# A minibinder against RlpA

The target was the probable endolytic peptidoglycan transglycosylase RlpA from Roseibacillus.

Target sequence: MLRLVASLSLLTALVSCADHPPVVESAKASSPPPAEKKVVKPKLIAGKYIVASTQRGKMSWYSVKTNGGTKTASGKRFTNAGATAAHRTLAFGSKVRVTNLRNNRSQIVTITDRGPFIKGRIIDVSIGTARKLGFVNAGVVSCKVEVLKTP

Starting minibinder: MAEELLDRFARLFRRGERRFYELLRRGDFEAAERLIRRMKRLHREMVRVIRRYIPPEEYEELLDNPRYFLEKVEGMLEVLEEDLRKYRRRARRR

Modelled complex:
């Protein structure tokens, strides 16, 4: 049985005894701000959205060429440059923030189409969006999709 | 031959999907339901045709793997059915 030797002896010589946890943060301003628990200010994305739900999965992209034209399930016209995406279940017109988890770039897009229909792929973005997110050459990346709403 | 067959099936299902959503936007839920039933029949026929004419050994040589394509069509049909139910529920609130 070897080897497991203890080299040890350490022992911090100095322990600052904080007497016990001061229950409250001492640095609270002398003029106490209003009860912080009562002020409910959501963090706004793009100055106007909050996150209603979050999904994780794989994302891919499509173009006018791979779509076979400009028609979409919503009736809105697809363009390569549009900030749009396809999703299986979200209502058309929904706003989502899509994040490429490999590089943390994100974009807000509008759901205008249905798909992808492959298990594990949760969103297809326009090729223009994929360029901004930096994954055109990779084709498929892990993503986070945050469904946005106005407060 | 196999590539052309799969490509023709893909175009048929894409055209059906687009027509389905046109029907939903007009509120013609009965026609939308009939269209889903026709697309399901087409899917079953497509399974038979692919099995008869495309040996499994050739699947990896194709741009679209037939098993993968068949699963995509199945997933699409599930989405269309769910959207039909959602649109019907919304119309009842009017």
């Amino acid at each position: 049985m070897l080897r497991l030797v203890a080299s040890l002896s350490l022992l911090t010589a100095l322990v600052s005894c904080a007497d016990h946890p001061p229950v409250v943060e001492s640095a609270k301003a002398s003029s106490p701000p209003p009860a912080e628990k009562k002020v409910v200010k959501p963090k706004l994305i793009a100055g106007k959205y909050i996150v209603a739900s979050t999904q994780r999965g794989k994302m891919s992209w499509y173009s006018v060429k791979t779509n076979g034209g400009t028609k979409t399930a919503s009736g809105k016209r697809f363009t390569n440059a549009g900030a749009t995406a396809a999703h299986r279940t979200l209502a058309f017109g929904s706003k989502v923030r899509v994040t490429n988890l490999r590089n943390n770039r994100s974009q807000i897009v509008t759901i205008t189409d249905r798909g992808p229909f492959i298990k594990g792929r949760i969103i297809d973005v326009s090729i223009g969006t994929a360029r901004k997110l930096g994954f055109v050459n990779a084709g498929v990346v892990s993503c986070k999709v945050e469904v946005l709403k106005t407060p | 031959m196999a590539e052309e067959l799969l490509d023709r099936f893909a175009r048929l299902f894409r055209r059906g999907e687009r027509r389905f959503y046109e029907l939903l936007r007009r509120g013609d839920f009965e026609a939308a339901e009939r269209l889903i039933r026709r697309m399901k029949r087409l899917h079953r026929e497509m399974v038979r045709v692919i099995r008869r004419y495309i040996p499994p050994e050739e699947y990896e040589e194709l741009l679209d793997n037939p098993r993968y394509f068949l699963e995509k069509v199945e997933g699409m049909l599930e989405v269309l059915e769910e959207d039909l139910r959602k649109y019907r529920r919304r119309a009842r609130r009017r």

All structures and binding outcomes described here were predicted by computer, and none was measured in an experiment.

## Helix 4 beside target R88

The first mutant changed G to Y at position 75, in binder helix 4, where the glycine only grazed target R88 and F117. The predicted effect was positive, and this mutant became the reference, the design on which later mutations were made and judged. The tyrosine hydrogen-bonded to target R88 and lay against R88, F117, I118 and K119, probably covering surface that glycine had left bare.

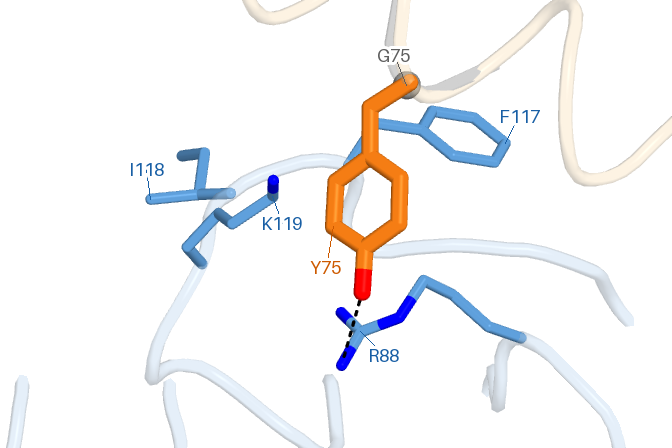
G to Y at position 75, with the old residue in gray, the new one in orange and target R88, F117, I118 and K119 in blue. Each close-up shows one of several predicted models, with close polar atoms joined by dashes; the text follows the consensus of the predictions, so the two can differ.

## The contacts around target A73 and F117

Next came Y to L at position 21, in helix 1, together with K to S at position 72, in helix 4. The tyrosine had rested on target A73, F92 and R114, and the lysine on target F117. The pair was predicted to weaken binding greatly. No reliable bound arrangement emerged, and this mutant alone could not apportion the blame.

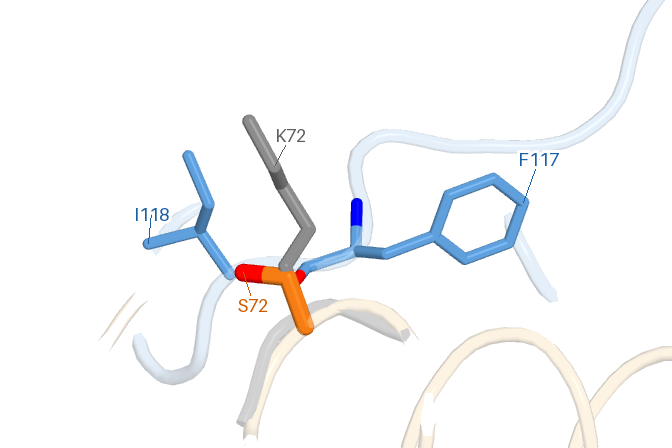
K to S at position 72, overlaid on the reference pose, with target F117 and I118.

The same lysine, next to target F117, was then mutated on its own: K to E at position 72. This was predicted to be tolerated, with no real change, and the reference kept its lysine. The binder shifted, and the glutamate met target L4 and I118. The sign of the charge seemed to matter little here.

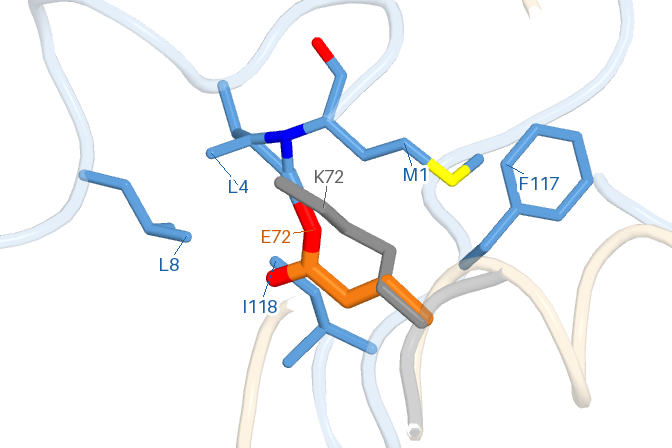
K to E at position 72, with the previous binder overlaid on the new pose beside target M1, L4, L8, F117 and I118.

M to F at position 76 replaced another helix 4 residue that leaned on target F117. The mutation was expected to hurt badly. The phenylalanine still touched F117, but the binder moved: its R14 traded packing against target N67 for L10, and its Y68 reached target I118. A rigid ring may have fitted less easily than flexible methionine.

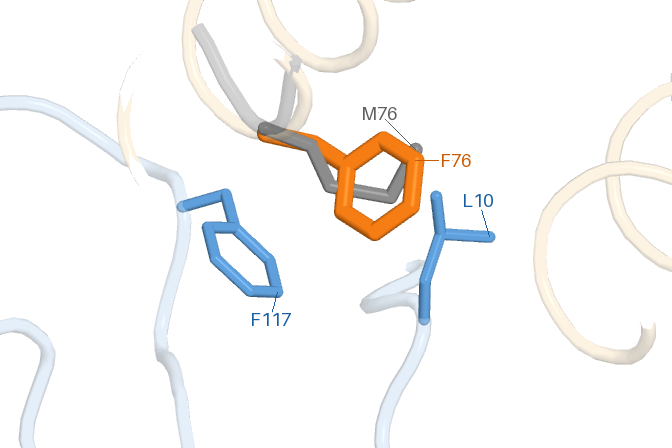
M to F at position 76, with the previous binder overlaid on the new pose beside target L10 and F117.

A helix 1 mutant combined E to R at position 17 with R to Q at position 25. The glutamate had touched target F117, near the like charge of target D113. The arginine had hydrogen-bonded to the backbone of target A73 and lain against target S74 and G75. Together the mutations were predicted to diminish binding.

The F117 contact and the A73 bond survived, but the packing at position 25 disappeared, and in the shifted complex binder R14 lost its hold on target N67. These losses may have outweighed any relief of charge repulsion, though neither mutation could be singled out.

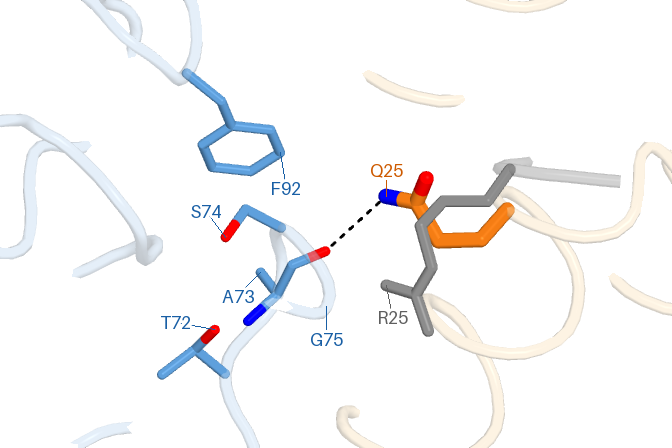
R to Q at position 25, with target T72, A73, S74, G75 and F92.

## The surroundings of target R114

D to A at position 83 altered the helix 4 residue that formed a salt bridge with target R114. The predicted effect was strongly negative. The binder could no longer be placed with confidence, which suggested that the charge pair had been an anchor.

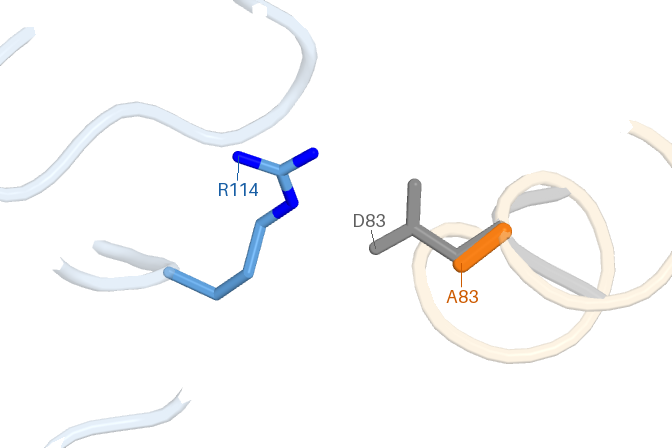
D to A at position 83, overlaid on the reference pose, with target R114.

D to E at position 83 lengthened that partner of target R114 by one methylene group. This was predicted to be very damaging as well, and no dependable complex was found. Negative charge was apparently not enough, and the bridge may have required aspartate's shorter reach.

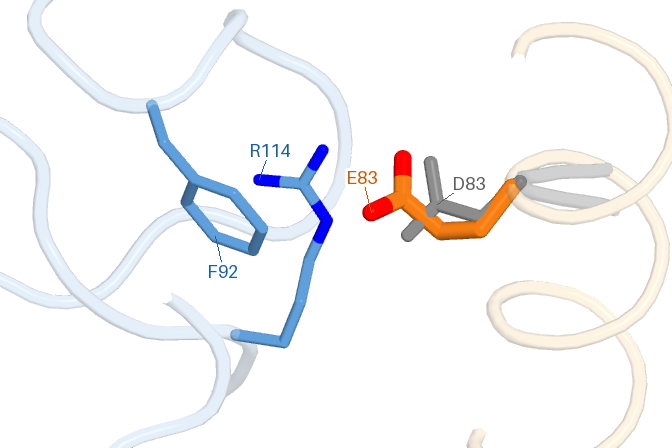
D to E at position 83, overlaid on the reference pose, with target F92 and R114.

In helix 1, Y to K at position 21 exchanged the ring lying on target A73, F92 and R114 for a flexible, charged chain. Binding was predicted to weaken sharply, and the binder's placement became uncertain. Loss of the flat ring was a likely cause, perhaps compounded by a positive charge near R114.

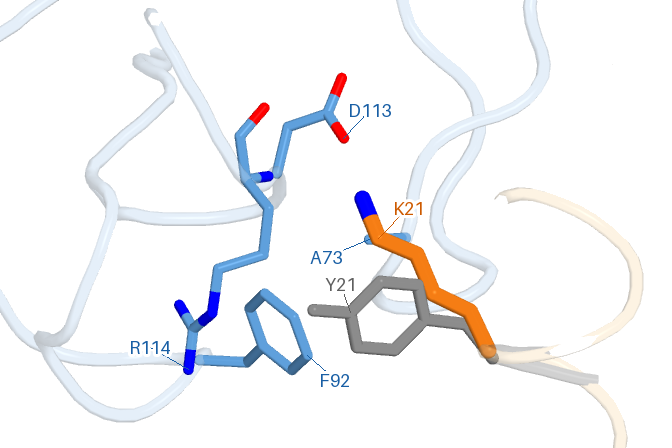
Y to K at position 21, overlaid on the reference pose, with target A73, F92, D113 and R114.

## Both helices against target F117 and its neighbors

E to V at position 17 put a small hydrophobic residue where glutamate had touched target F117, close to target D113. It was expected to hurt considerably. With no credible complex, contacts offered no explanation, although valine's branching next to the backbone tends to suit helices poorly. Simply removing the like charge was evidently insufficient.

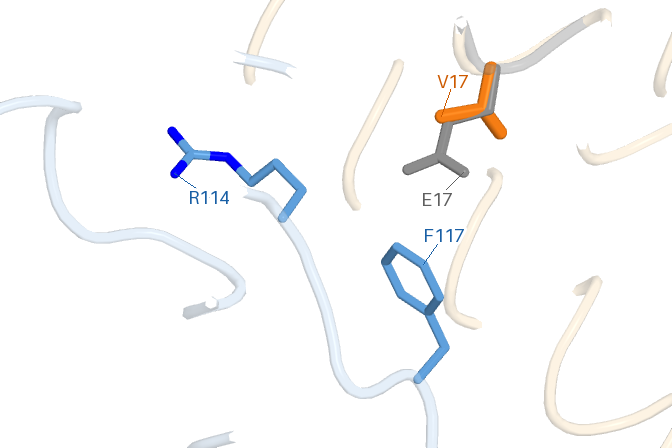
E to V at position 17, overlaid on the reference pose, with target R114 and F117.

K to I at position 72 replaced the lysine beside target F117 with a pure hydrocarbon side chain. The mutation was predicted to diminish binding severely, leaving no well-defined docking arrangement. Since glutamate had been tolerated, this position may have preferred a flexible, charged, helix-friendly residue to a branched hydrophobic one.

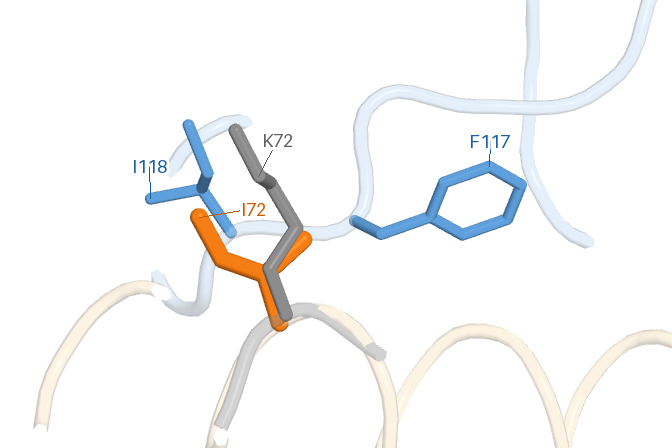
K to I at position 72, overlaid on the reference pose, with target F117 and I118.

Y to E at position 75 revisited the tyrosine that hydrogen-bonded to target R88 and covered R88, F117, I118 and K119. The predicted effect was negative and large. In a shifted pose, the glutamate formed salt bridges with target R88 and K119, but the packing was gone. Charge pairs, which compete with water, were probably a poor substitute for the ring's broad contact.

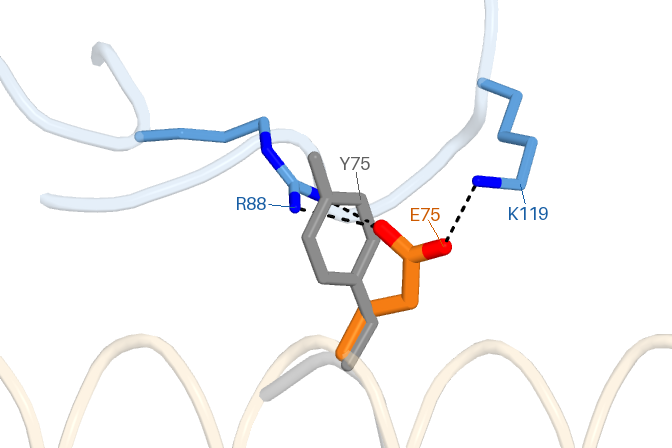
Y to E at position 75, with the previous binder overlaid on the new pose beside target R88 and K119.

One turn along helix 4, V to S at position 79 changed a residue nestled against target R88 and F117. This was predicted to be highly damaging. The serine touched both and hydrogen-bonded to the R88 backbone, yet the binder adopted a different pose. The new bond apparently could not repay the loss of nonpolar bulk.

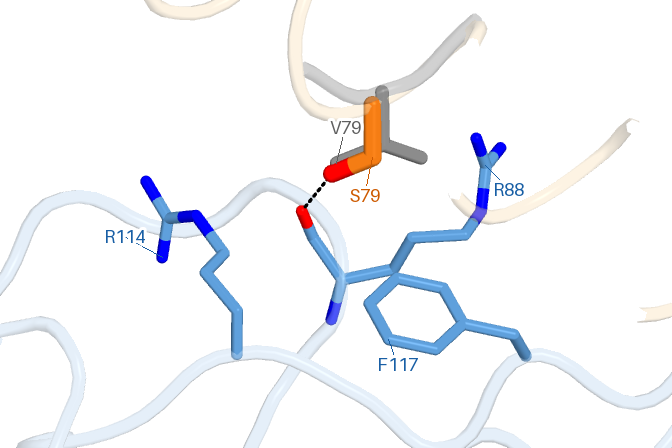
V to S at position 79, with the previous binder overlaid on the new pose beside target R88, R114 and F117.

Y to L at position 21 was then made alone, replacing the ring on target A73, F92 and R114. It was predicted to weaken binding greatly, and no trustworthy pose resulted. This mutation was thus sufficient to account for the earlier double mutant, leaving the effect of serine at position 72 unknown. Hydrophobicity alone did not seem to replace tyrosine.

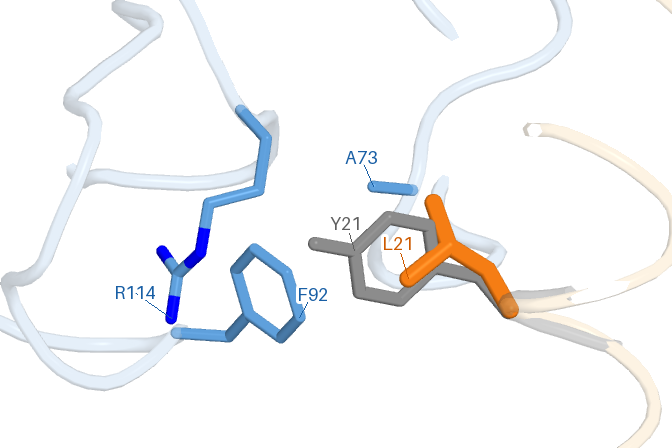
Y to L at position 21, overlaid on the reference pose, with target A73, F92 and R114.

V to A at position 79 shortened the side chain facing target R88 and F117. It was expected to hurt, though less than serine. Alanine kept both contacts, while the binder shifted and its R14 stopped packing against target N67. Taken together, the two substitutions suggested that both size and nonpolar character counted here.

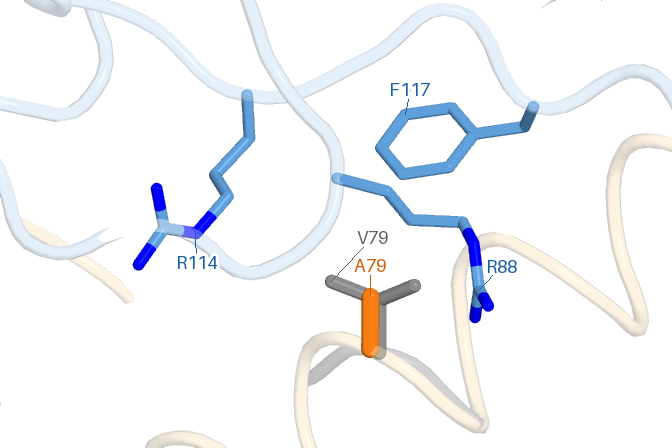
V to A at position 79, with target R88, R114 and F117.

Y to E at position 21 placed an acid where the ring had met target A73, F92 and R114. The predicted effect was again strongly negative, with no convincing position for the binder. Leucine, lysine and glutamate had all fared poorly, pointing to a need for tyrosine's large aromatic side chain.

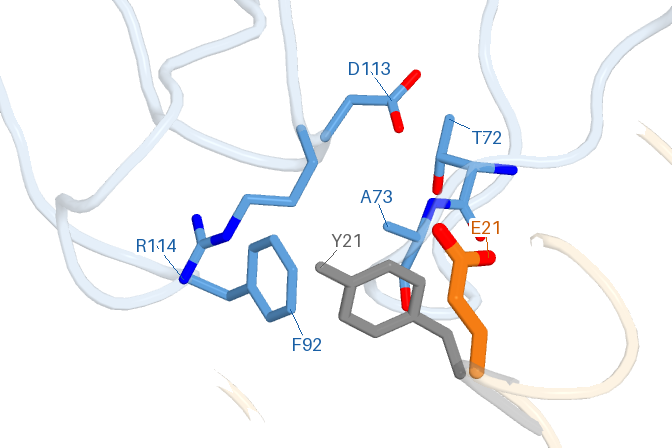
Y to E at position 21, overlaid on the reference pose, with target T72, A73, F92, D113 and R114.

## Helix 1 along the target loop at K71

R to H at position 18 changed a residue that, in the reference, lay against target K71. The mutation was predicted to be advantageous, and this mutant became the reference. The binder took up a different pose, with histidine touching target K71 and T72. A compact ring may have fitted the loop better, while bringing less positive charge near K71.

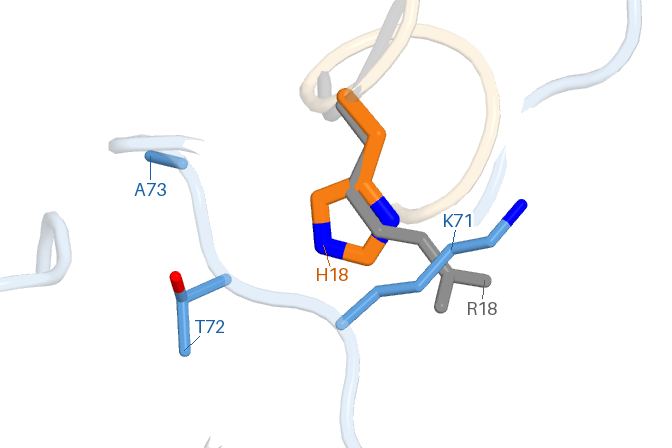
R to H at position 18, with the previous binder overlaid on the new pose beside target K71, T72 and A73.

On that background, E to F at position 17 was combined with H to Y at position 18. The glutamate had touched target F117 near D113, and the histidine target K71 and T72. The pair was predicted to boost binding, and both mutations were kept.

The pose changed again. Binder F17 lay against target A73, R114 and F117, while binder Y18 retained the histidine's contacts and added a hydrogen bond to the backbone of target K71. Wider packing, removal of the charge near target D113 and the new bond could each have contributed, but the two mutations were not tested separately.

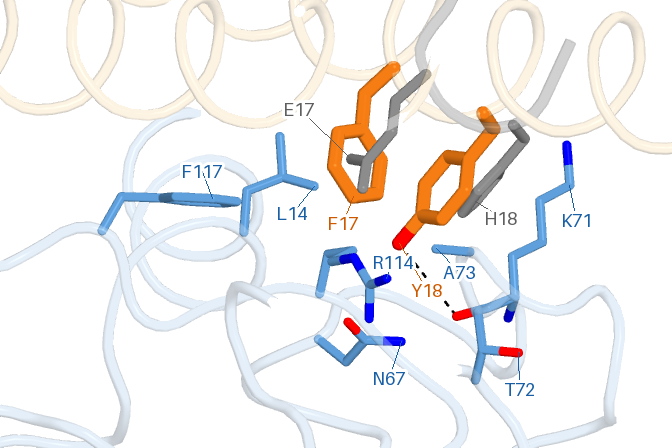
E to F at position 17 and H to Y at position 18, with target L14, N67, K71, T72, A73, R114 and F117.

## The interface as a whole

That last mutant was the best design overall. It differed from the start by F17, Y18 and Y75, which together were predicted to strengthen binding greatly, and its interface was modelled with confidence.

Final minibinder: MAEELLDRFARLFRRGFYRFYELLRRGDFEAAERLIRRMKRLHREMVRVIRRYIPPEEYEELLDNPRYFLEKVEYMLEVLEEDLRKYRRRARRR

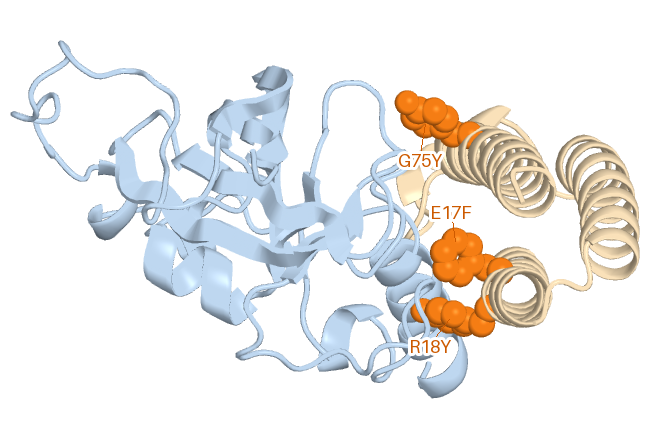
The final complex, with the target in pale blue, the binder in pale orange and the side chains that differ from the start as orange spheres.

The predictions favored aromatic side chains laid against the target's loops. On binder helix 1, this meant tyrosine at position 21 against target A73, F92 and R114, along with the pairing of phenylalanine at 17, reaching target F117, and tyrosine at 18, beside target K71. Binder R14 and R25 added hydrogen bonds to the target backbone, although neither was mutated alone.

On binder helix 4, the predictions favored tyrosine at 75 across target R88 and F117 to K119, flexible methionine at 76 and nonpolar valine at 79 against target F117, and aspartate at 83 for the salt bridge to target R114. Position 72 accepted lysine or glutamate.

The predictions argued against giving up the rings at binder positions 21 and 75, even for new salt bridges, against a smaller or polar residue at 79, and against removing or lengthening the acid at 83. Hydrophobic replacements also had to suit their sites: valine at 17, isoleucine at 72 and phenylalanine at 76 were all predicted to be very damaging.